Mutating an antibody Fv against FlgN

The target was the flagellar biosynthesis protein FlgN from Enterobacterales.

Target sequence: MSSAAERVKILLRDLKQDTQHYDSLRVLLLAQRDAMIECNGEKTEEIGRELLDIYQQLHSSAQRRSATLSAFKLATDATGIQSLLPRLPPPVREQADSWWRSLELRASECQQLNERNGMLLNNQVEMLDSLINNRPEDYLYQR

Starting Fv, numbered sequentially along each chain: VH: QITLKESGPTLVKPTQTLTLTCTFSGFSLSESGIIYSWIRQPPGKALEWLALISSHGEKVNNPSLKSRLTVTKDTSKNQVVLTMTNMDPVDTATYYCARGSTVSNEIYWGQGTLVTVSS VL: DIQMTQSPSSLSTSVGDRVTITCRASQGIIFFLAWYQQKPGKAPKLLIYEADDLQSGVASRFSGSGSGTDFTFTISSLQPEDVATYFCQQDFKKPYTFGQGTKLEIK

The two are predicted to dock like this:
């Protein structure tokens, strides 16, 4: 059974790792656009599969975050995160808040890139399930 | 089982460009969260992180080396390549490649290759 | 950049002794600190990650503790095969940085 300290450790690890995942997502979305402009269908499809893999990792992170918020008896959305982070020791709180705000910015950027690419019949089921179950802003919030 | 091996020249002259290749094997090709790093260790000194490239192409260089570093990936050859310009004798070191993950705590290191920079 | 300072630089002690090595970060890194063992001519081997978590396959005599800026690595009972140089490394903020190392020898 995980202690409160252990759950906070998992949350902080996930916040840090998610910034890396969003950076990779950004790179892939830019590469997808290039492949579409070049009319390279094979590469476009390959990049689409890599995108789905990253979306799965982000979804798993959100599920762990939701479980942590539930364990603290908090809402499993942005309200819960906004309630949890201020309760952490000040140095930890400041870093966690910085990561969370950075994730908000990165998720918004990736959403805009994704929409720009006009993508998505290949990813429709996986992405729509994630967005419907977590809403677009839920990449920033626990679901 | 995952193995990594660095290859490239062991002696370069000042001002030349160093190109090192990390070849990896024994592993699934397209796993998410994989990070390839280059690290060096001058003789008798601390390790210094140089650069990384993610499995999906995101690149980060150590700012202290700025534009001297280029890291690239060739998935078809299972290779990650480091290019370092304007070599100087202070760059003499053992160069390692390493493979880590953002979703696990496993890390694998190559054996390292000593690169000597001298006239 | 986050500077990592290890103490001591070298240490000579006897088989069976308890070994303690410290690492201090120039700014808070929470628990994002690793400990590595490096033997001559070999690549580093990860022993401890996230300050106090033992890597799979690593002997239980190795342990880590600390958070924030001050971290401790301990070998509870030194064995002959533990002769090596030990490094701390932070992976909190890029560029990731290493301590200068502690050379451990047996008397």
């Amino acid at each position: 059974m995980s202690s409160a300290a252990e759950r906070v450790k998992i949350l902080l690890r996930d916040l840090k790792q998610d910034t890396q995942h969003y950076d990779s997502l950004r790179v892939l979305l830019l590469a997808q656009r290039d492949a579409m402009i070049e009319c390279n269908g094979e590469k476009t499809e390959e990049i689409g599969r890599e995108l789905l893999d990253i979306y799965q990792q982000l979804h798993s992170s959100a599920q762990r975050r939701s479980a942590t918020l539930s364990a603290f008896k908090l809402a499993t959305d942005a309200t819960g995160i906004q309630s949890l982070l201020p309760r952490l020791p000040p140095p930890v709180r400041e870093q966690a808040d910085s990561w969370w705000r950075s994730l908000e910015l990165r998720a918004s950027e990736c959403q805009q890139l994704n929409e720009r690419n006009g993508m998505l019949l290949n990813n429709q089921v996986e992405m729509l399930d994630s967005l419907i179950n977590n809403r677009p802003e839920d990449y920033l919030y626990q679901r | 089982q995952i193995t990594l091996k660095e290859s490239g020249p062991t002696l370069v002259k000042p001002t030349q460009t160093l190109t090192l290749t990390c070849t990896f094997s024994g592993f699934s090709l397209s796993e998410s969260g994989i990070i390839y790093s280059w690290i060096r260790q001058p003789p008798g000194k601390a390790l210094e992180w140089l650069a990384l490239i993610s499995s999906h192409g995101e690149k980060v260089n150590n700012p202290s080396l700025k534009s001297r570093l280029t890291v690239t990936k060739d998935t078809s050859k299972n290779q990650v390549v480091l290019t370092m310009t304007n070599m100087d004798p202070v760059d003499t070191a053992t160069y390692y490649c390493a493979r880590g993950s953002t979703v696990s705590n496993e890390i694998y290191w190559g054996q390292g290759t000593l690169v000597t920079v001298s006239s | 950049d986050i500077q990592m300072t290890q103490s001591p630089s070298s240490l000579s002690t006897s088989v069976g002794d308890r070994v303690t090595i410290t690492c201090r970060a120039s700014q808070g890194i929470i628990f994002f600190l690793a400990w590595y063992q490096q033997k001559p001519g070999k690549a580093p081997k990860l022993l401890i990650y996230e300050a106090d978590d033992l890597q799979s396959g690593v002997a239980s005599r190795f342990s880590g503790s600390g958070s924030g800026t001050d971290f401790t690595f301990t070998i509870s009972s030194l064995q002959p095969e533990d002769v090596a140089t030990y490094f701390c490394q932070q992976d909190f903020k890029k560029p990731y940085t290493f301590g200068q190392g502690t050379k451990l020898e047996i008397k």

All structures and binding outcomes here were predicted by computer rather than measured.

1. The verdict on VH S55I, VH T102S and VL K94D was reduced predicted binding. VH Thr102 had rested against target Gln20 and hydrogen-bonded to target His21, while serine kept only the backbone hydrogen bond to target Gln17. VH Ile55 merely grazed target Glu50, and VL Asp94 gave up the lysine's faint contact with target Gln20. The smaller side chain at VH 102 seemed the likeliest cause, though it was not tested alone. The starting design remained the running best.

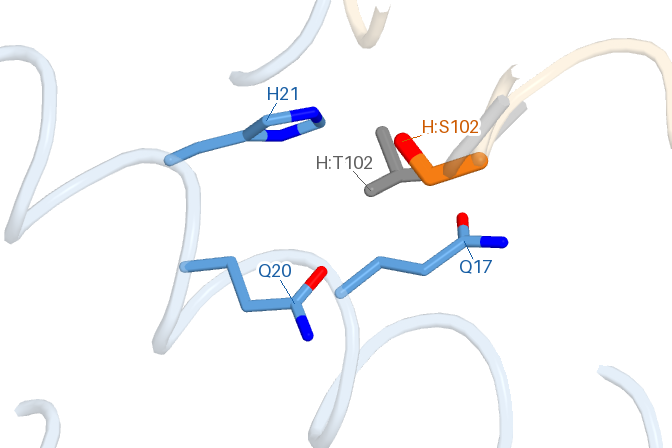
VH T102S near target Gln17, Gln20 and His21, with the old side chain in gray, the new one in orange and target residues in blue. In every panel, a dashed line is a polar contact in that particular model; the text follows the consensus of the predictions, so the two can differ.

2. Carrying VH L52Q, VL I30M and VL F32Q, the modelled complex appeared far less stable than the running best, and the mutant was dropped. VL Ile30 had lain against target Val92, Gln95 and Trp99, and VL Phe32 against target Arg13, Lys16 and Trp99. VH Leu52 had made no consistent contact. The mutant could not be placed reliably, so its contacts were unknown. Trading a ring for a polar amide plausibly removed a good partner for the tryptophan and the long basic side chains.

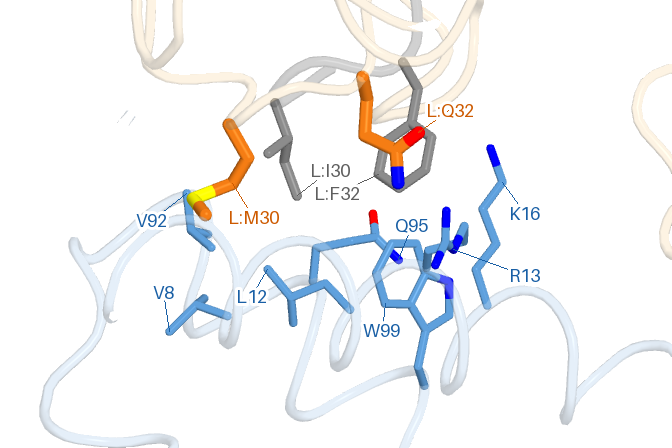
VL I30M and F32Q with target residues including Arg13, Lys16, Val92, Gln95 and Trp99.

3. With VL F32Y, D53S and F92Y, the binder's predicted hold on the target loosened sharply. Again no trustworthy pose emerged. Previously, VL Asp53 had formed a salt bridge with target Lys9, and both phenylalanines had touched target Trp99. The added hydroxyls may have been hard to accommodate there, or the lost charge may have mattered, but these effects could not be separated. None of the mutations was kept.

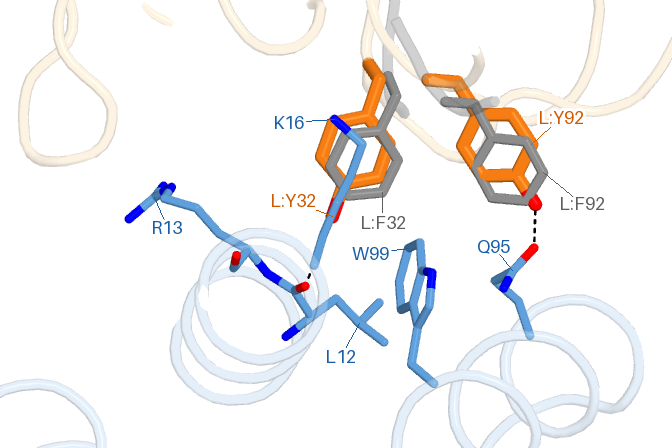
VL F32Y and F92Y with target Leu12, Arg13, Lys16, Gln95 and Trp99.

4. For VH E58L with VL F92L, the verdict was improved predicted binding. VH Glu58 had put a negative charge beside target Asp23, and leucine kept that contact without the repulsion. VL Leu92 still met target Trp99, although in this model it lost the phenylalanine's contact with target Gln95. Relief of the charge clash was the simplest reading, but either mutation could have contributed. This mutant became the running best.

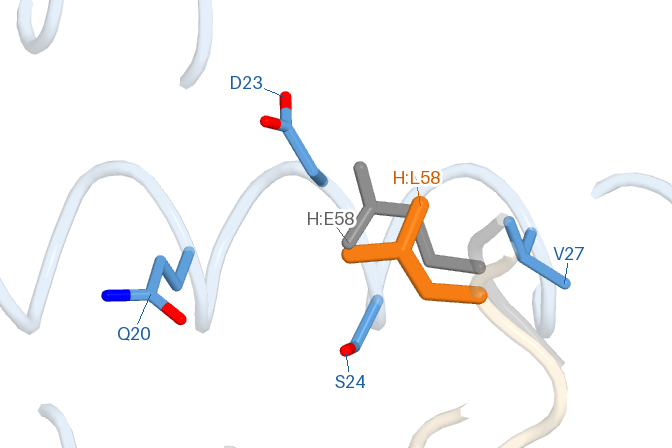
VH E58L beside target Gln20, Asp23, Ser24 and Val27.

5. Carrying VH S54N, T102I and S104T, the complex was predicted to be more stable than the running best. VH Ser54 had only brushed target Ser24, whereas the longer asparagine hydrogen-bonded to it. VH Ile102 lost the threonine's hydrogen bond to target His21, but kept the backbone bond to target Gln17 and packed against that residue and target Gln20. VH 104 had no lasting contact before or after. The new bond and packing probably outweighed the loss, and all three mutations were carried forward.

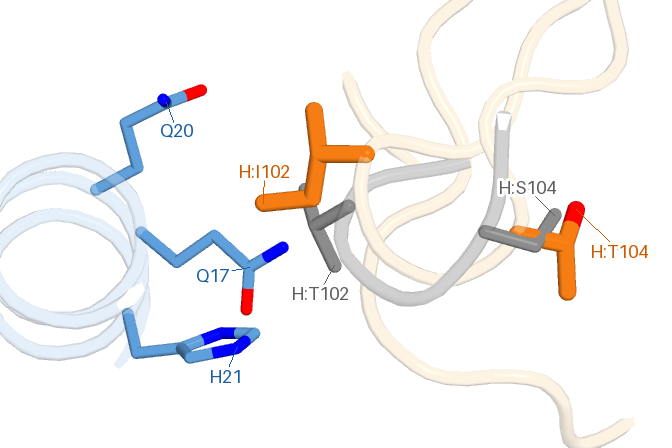
VH T102I and S104T with target Gln17, Gln20 and His21.

6. With VH S30K, VL E50L and VL D91L, the computed hold on the target weakened greatly, and the Fv adopted a different pose. VL Glu50 had formed a salt bridge with target Arg13, but the leucine lay against target Leu12 and Val92 instead. VL 91 exchanged its backbone hydrogen bond to target Lys16 for contact with target Pro91, and VH 30 stayed out of the interface. Removing two acids facing a basic stretch of helix may have cost the Fv its orientation. The mutant was discarded.

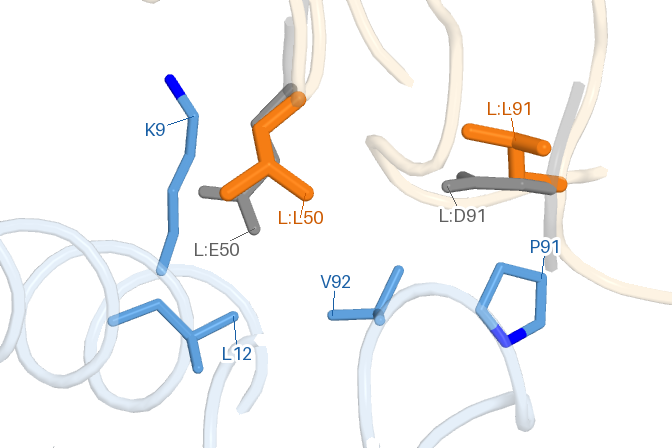
VL E50L and D91L near target Lys9, Leu12, Pro91 and Val92, with the earlier binder superimposed on the mutant's pose.

7. The verdict on VH L58V, VL F32W and VL D53Q was essentially unchanged predicted binding, so the running best stayed. VH Val58 still covered target Asp23 and Val27 and added target Ser24. VL Trp32 met the same target residues as the phenylalanine: Leu12, Arg13, Lys16 and Trp99. VL Gln53 lost the salt bridges to target Lys9 and Arg13, and VL Glu50 lost its backbone bond to target Lys9. Extra packing by VL Ile30 and Phe31 may have compensated.

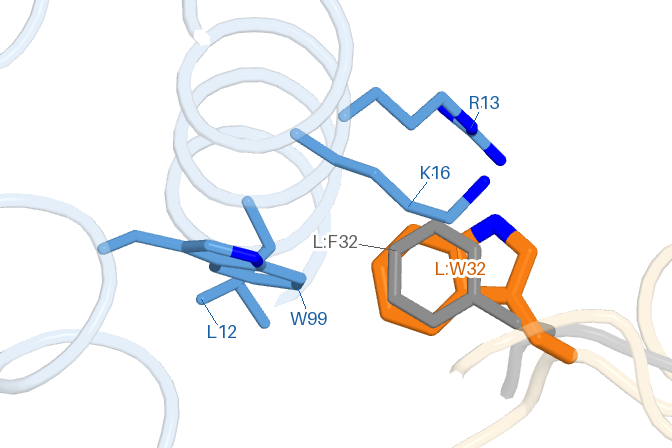
VL F32W among target Leu12, Arg13, Lys16 and Trp99.

8. Carrying VL F31Y, F32W and D91N, the modelled complex looked much less stable than the running best and was set aside. VL Tyr31 kept its packing and gained a hydrogen bond to the backbone of target Lys9, while VL Asn91 retained the backbone bond to target Lys16. However, the pose shifted. VL Trp32 and Glu50 no longer packed against target Arg13, and VL Glu50 lost its backbone bond to target Lys9. Since the tryptophan had been tolerated in mutant 7, its companions or the combination were more likely responsible.

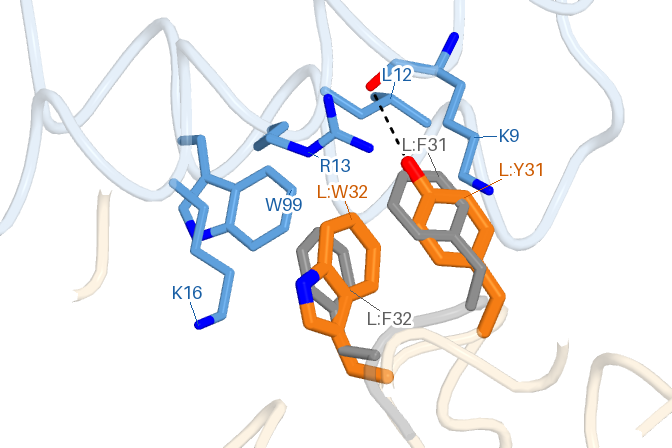
VL F31Y and F32W with target Lys9, Leu12, Arg13, Lys16 and Trp99.

9. With VH G33F, VH V103T and VL Y96W, the predicted hold on the target tightened. VH Gly33 had offered no regular contact, whereas phenylalanine reached target His21, Asp53, Ile54 and Gln57. VH Thr103 only skimmed target Gln57, much as the valine had, and VL 96 remained out of contact. Elsewhere, VL Ile30 picked up target Val92. The ring probably helped by filling unused space against the target's helices, though no mutant isolated it. All three mutations joined the running best.

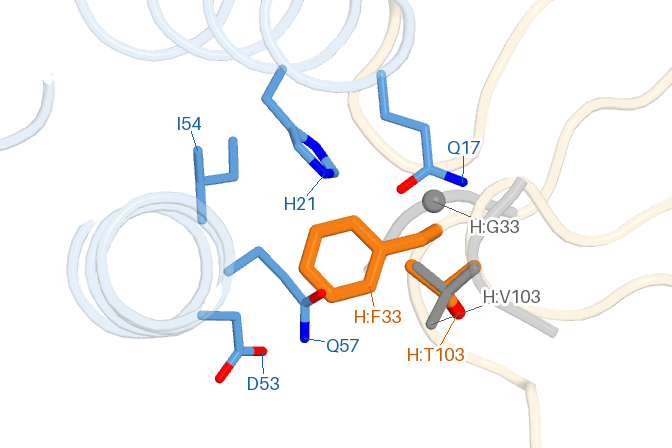
VH G33F and V103T with target Gln17, His21, Asp53, Ile54 and Gln57.

10. For VH N54S with VL E50T, the verdict was weaker predicted binding. Returning to serine removed the hydrogen bond to target Ser24. VL Thr50 kept the backbone bond to target Lys9 but lost its packing there, along with the salt bridge and packing to target Arg13. VH Leu58 also slipped off target Val27. Both shorter side chains apparently fell short of a useful polar partner, and neither was kept.

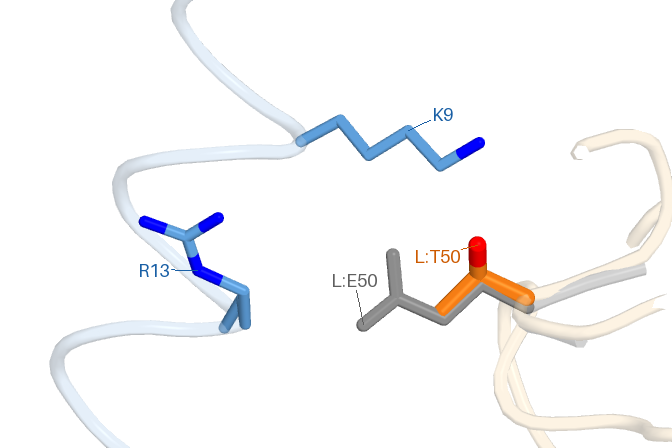
VL E50T beside target Lys9 and Arg13.

11. Carrying VH I35Q and I107V, the computed complex appeared about as stable as the running best, which was retained. VH Gln35 turned the isoleucine's marginal contact with target Gln20 into a hydrogen bond, while neither residue at VH 107 engaged the target. The new bond may only have repaid the cost of taking two amides away from water.

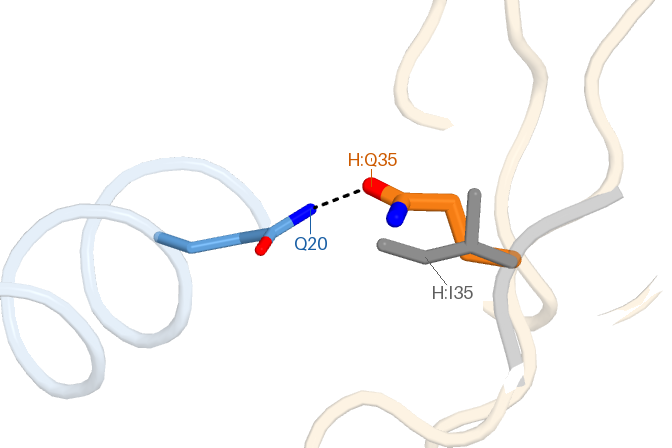
VH I35Q next to target Gln20.

12. With VH I35L, VL F32M and VL L92W, the binder's modelled hold loosened. VL Phe32 had spanned target Leu12, Arg13, Lys16 and Trp99, but methionine reached only the lysine. VL Trp92 found no partners beyond the leucine's, target Gln95 and Trp99. VH 35 remained marginal, and VH Ile102 gained contact with target Gln20. Losing the broad aromatic face at VL 32 seemed the best explanation. The mutant was not adopted.

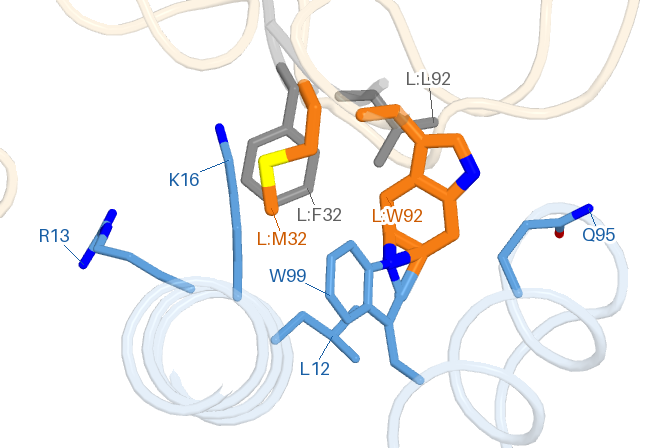
VL F32M and L92W with target Leu12, Arg13, Lys16, Gln95 and Trp99.

13. The verdict on VL I30F and D91F was little change in predicted binding. VL Phe30 kept target Val92 and Gln95 and extended to target Leu12 and Pro91. VL Phe91 preserved the bond to target Lys16, which ran through the backbone and needed no acid. Meanwhile, VH Ile102 lost its backbone bond to target Gln17, and VL Glu50 lost packing against target Lys9 and Arg13. Gains and losses perhaps cancelled, and the running best stood.

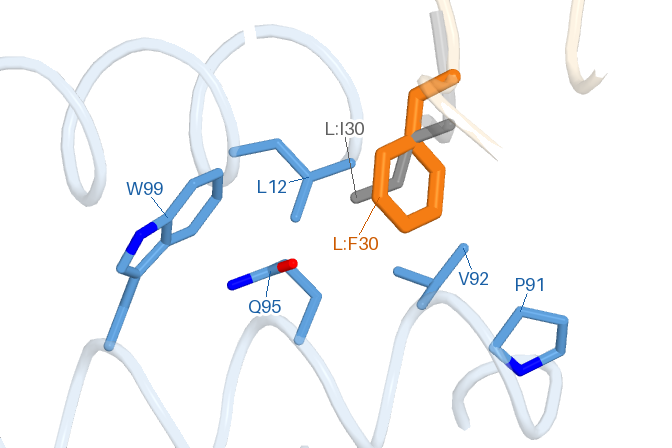
VL I30F with target Leu12, Pro91, Val92, Gln95 and Trp99.

14. Carrying VH I35S and L58H, the complex was predicted to be roughly as stable as the running best and did not replace it. VH Ser35 lost a slight contact with target Gln20, and VH His58 touched target Asp23 but no longer target Val27. VH His56 switched its hydrogen bond from target Glu50 to target Ser24, and VH Ile102 gained packing against target Gln20. Together with mutants 4 and 7, this suggested that avoiding an acid at VH 58 mattered more than exact shape.

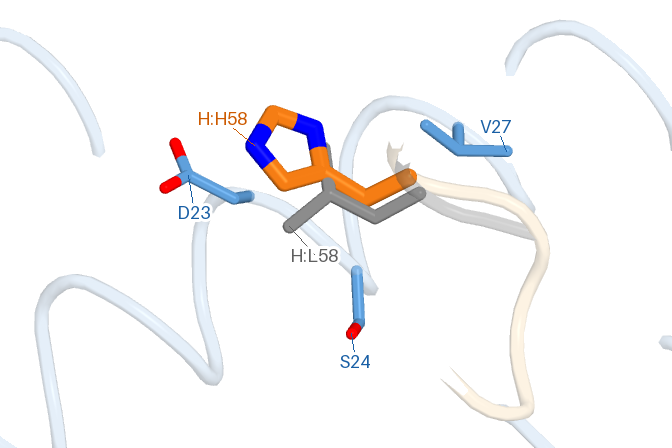
VH L58H beside target Asp23, Ser24 and Val27.

The best design overall was mutant 9, with a confidently modelled interface and far better predicted binding than the start. It carried VH G33F, S54N, E58L, T102I, V103T and S104T, plus VL F92L and Y96W.

Final sequence: VH: QITLKESGPTLVKPTQTLTLTCTFSGFSLSESFIIYSWIRQPPGKALEWLALINSHGLKVNNPSLKSRLTVTKDTSKNQVVLTMTNMDPVDTATYYCARGSITTNEIYWGQGTLVTVSS VL: DIQMTQSPSSLSTSVGDRVTITCRASQGIIFFLAWYQQKPGKAPKLLIYEADDLQSGVASRFSGSGSGTDFTFTISSLQPEDVATYFCQQDLKKPWTFGQGTKLEIK

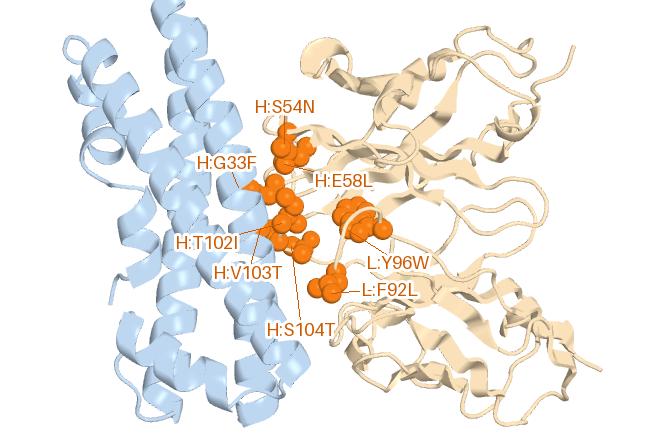
The whole final complex, with the target in pale blue, the binder in pale orange and side chains that differ from the start as orange spheres.

On VH, the predictions favored phenylalanine at 33 against target His21 and Ile54, asparagine at 54 to bond with target Ser24, and isoleucine at 102 against target Gln17. Beside target Asp23, leucine, valine and histidine all served at VH 58. VH His56 was well engaged but never mutated, while VH 35 appeared permissive.

On VL, they favored acids facing target Lys9 and Arg13, particularly VL Glu50, supported by VL Asp52 and the more dispensable VL Asp53. They also favored hydrophobic residues at VL 30, 31, 32 and 92 around target Leu12, Val92 and Trp99, with phenylalanine the safest choice at VL 32 and leucine at VL 92.

Because the mutations came in groups, these preferences remained inferences. The predictions argued against an acid at VH 58, serine at VH 54 or 102, loss of the charge at VL 50, and a non-aromatic side chain at VL 32.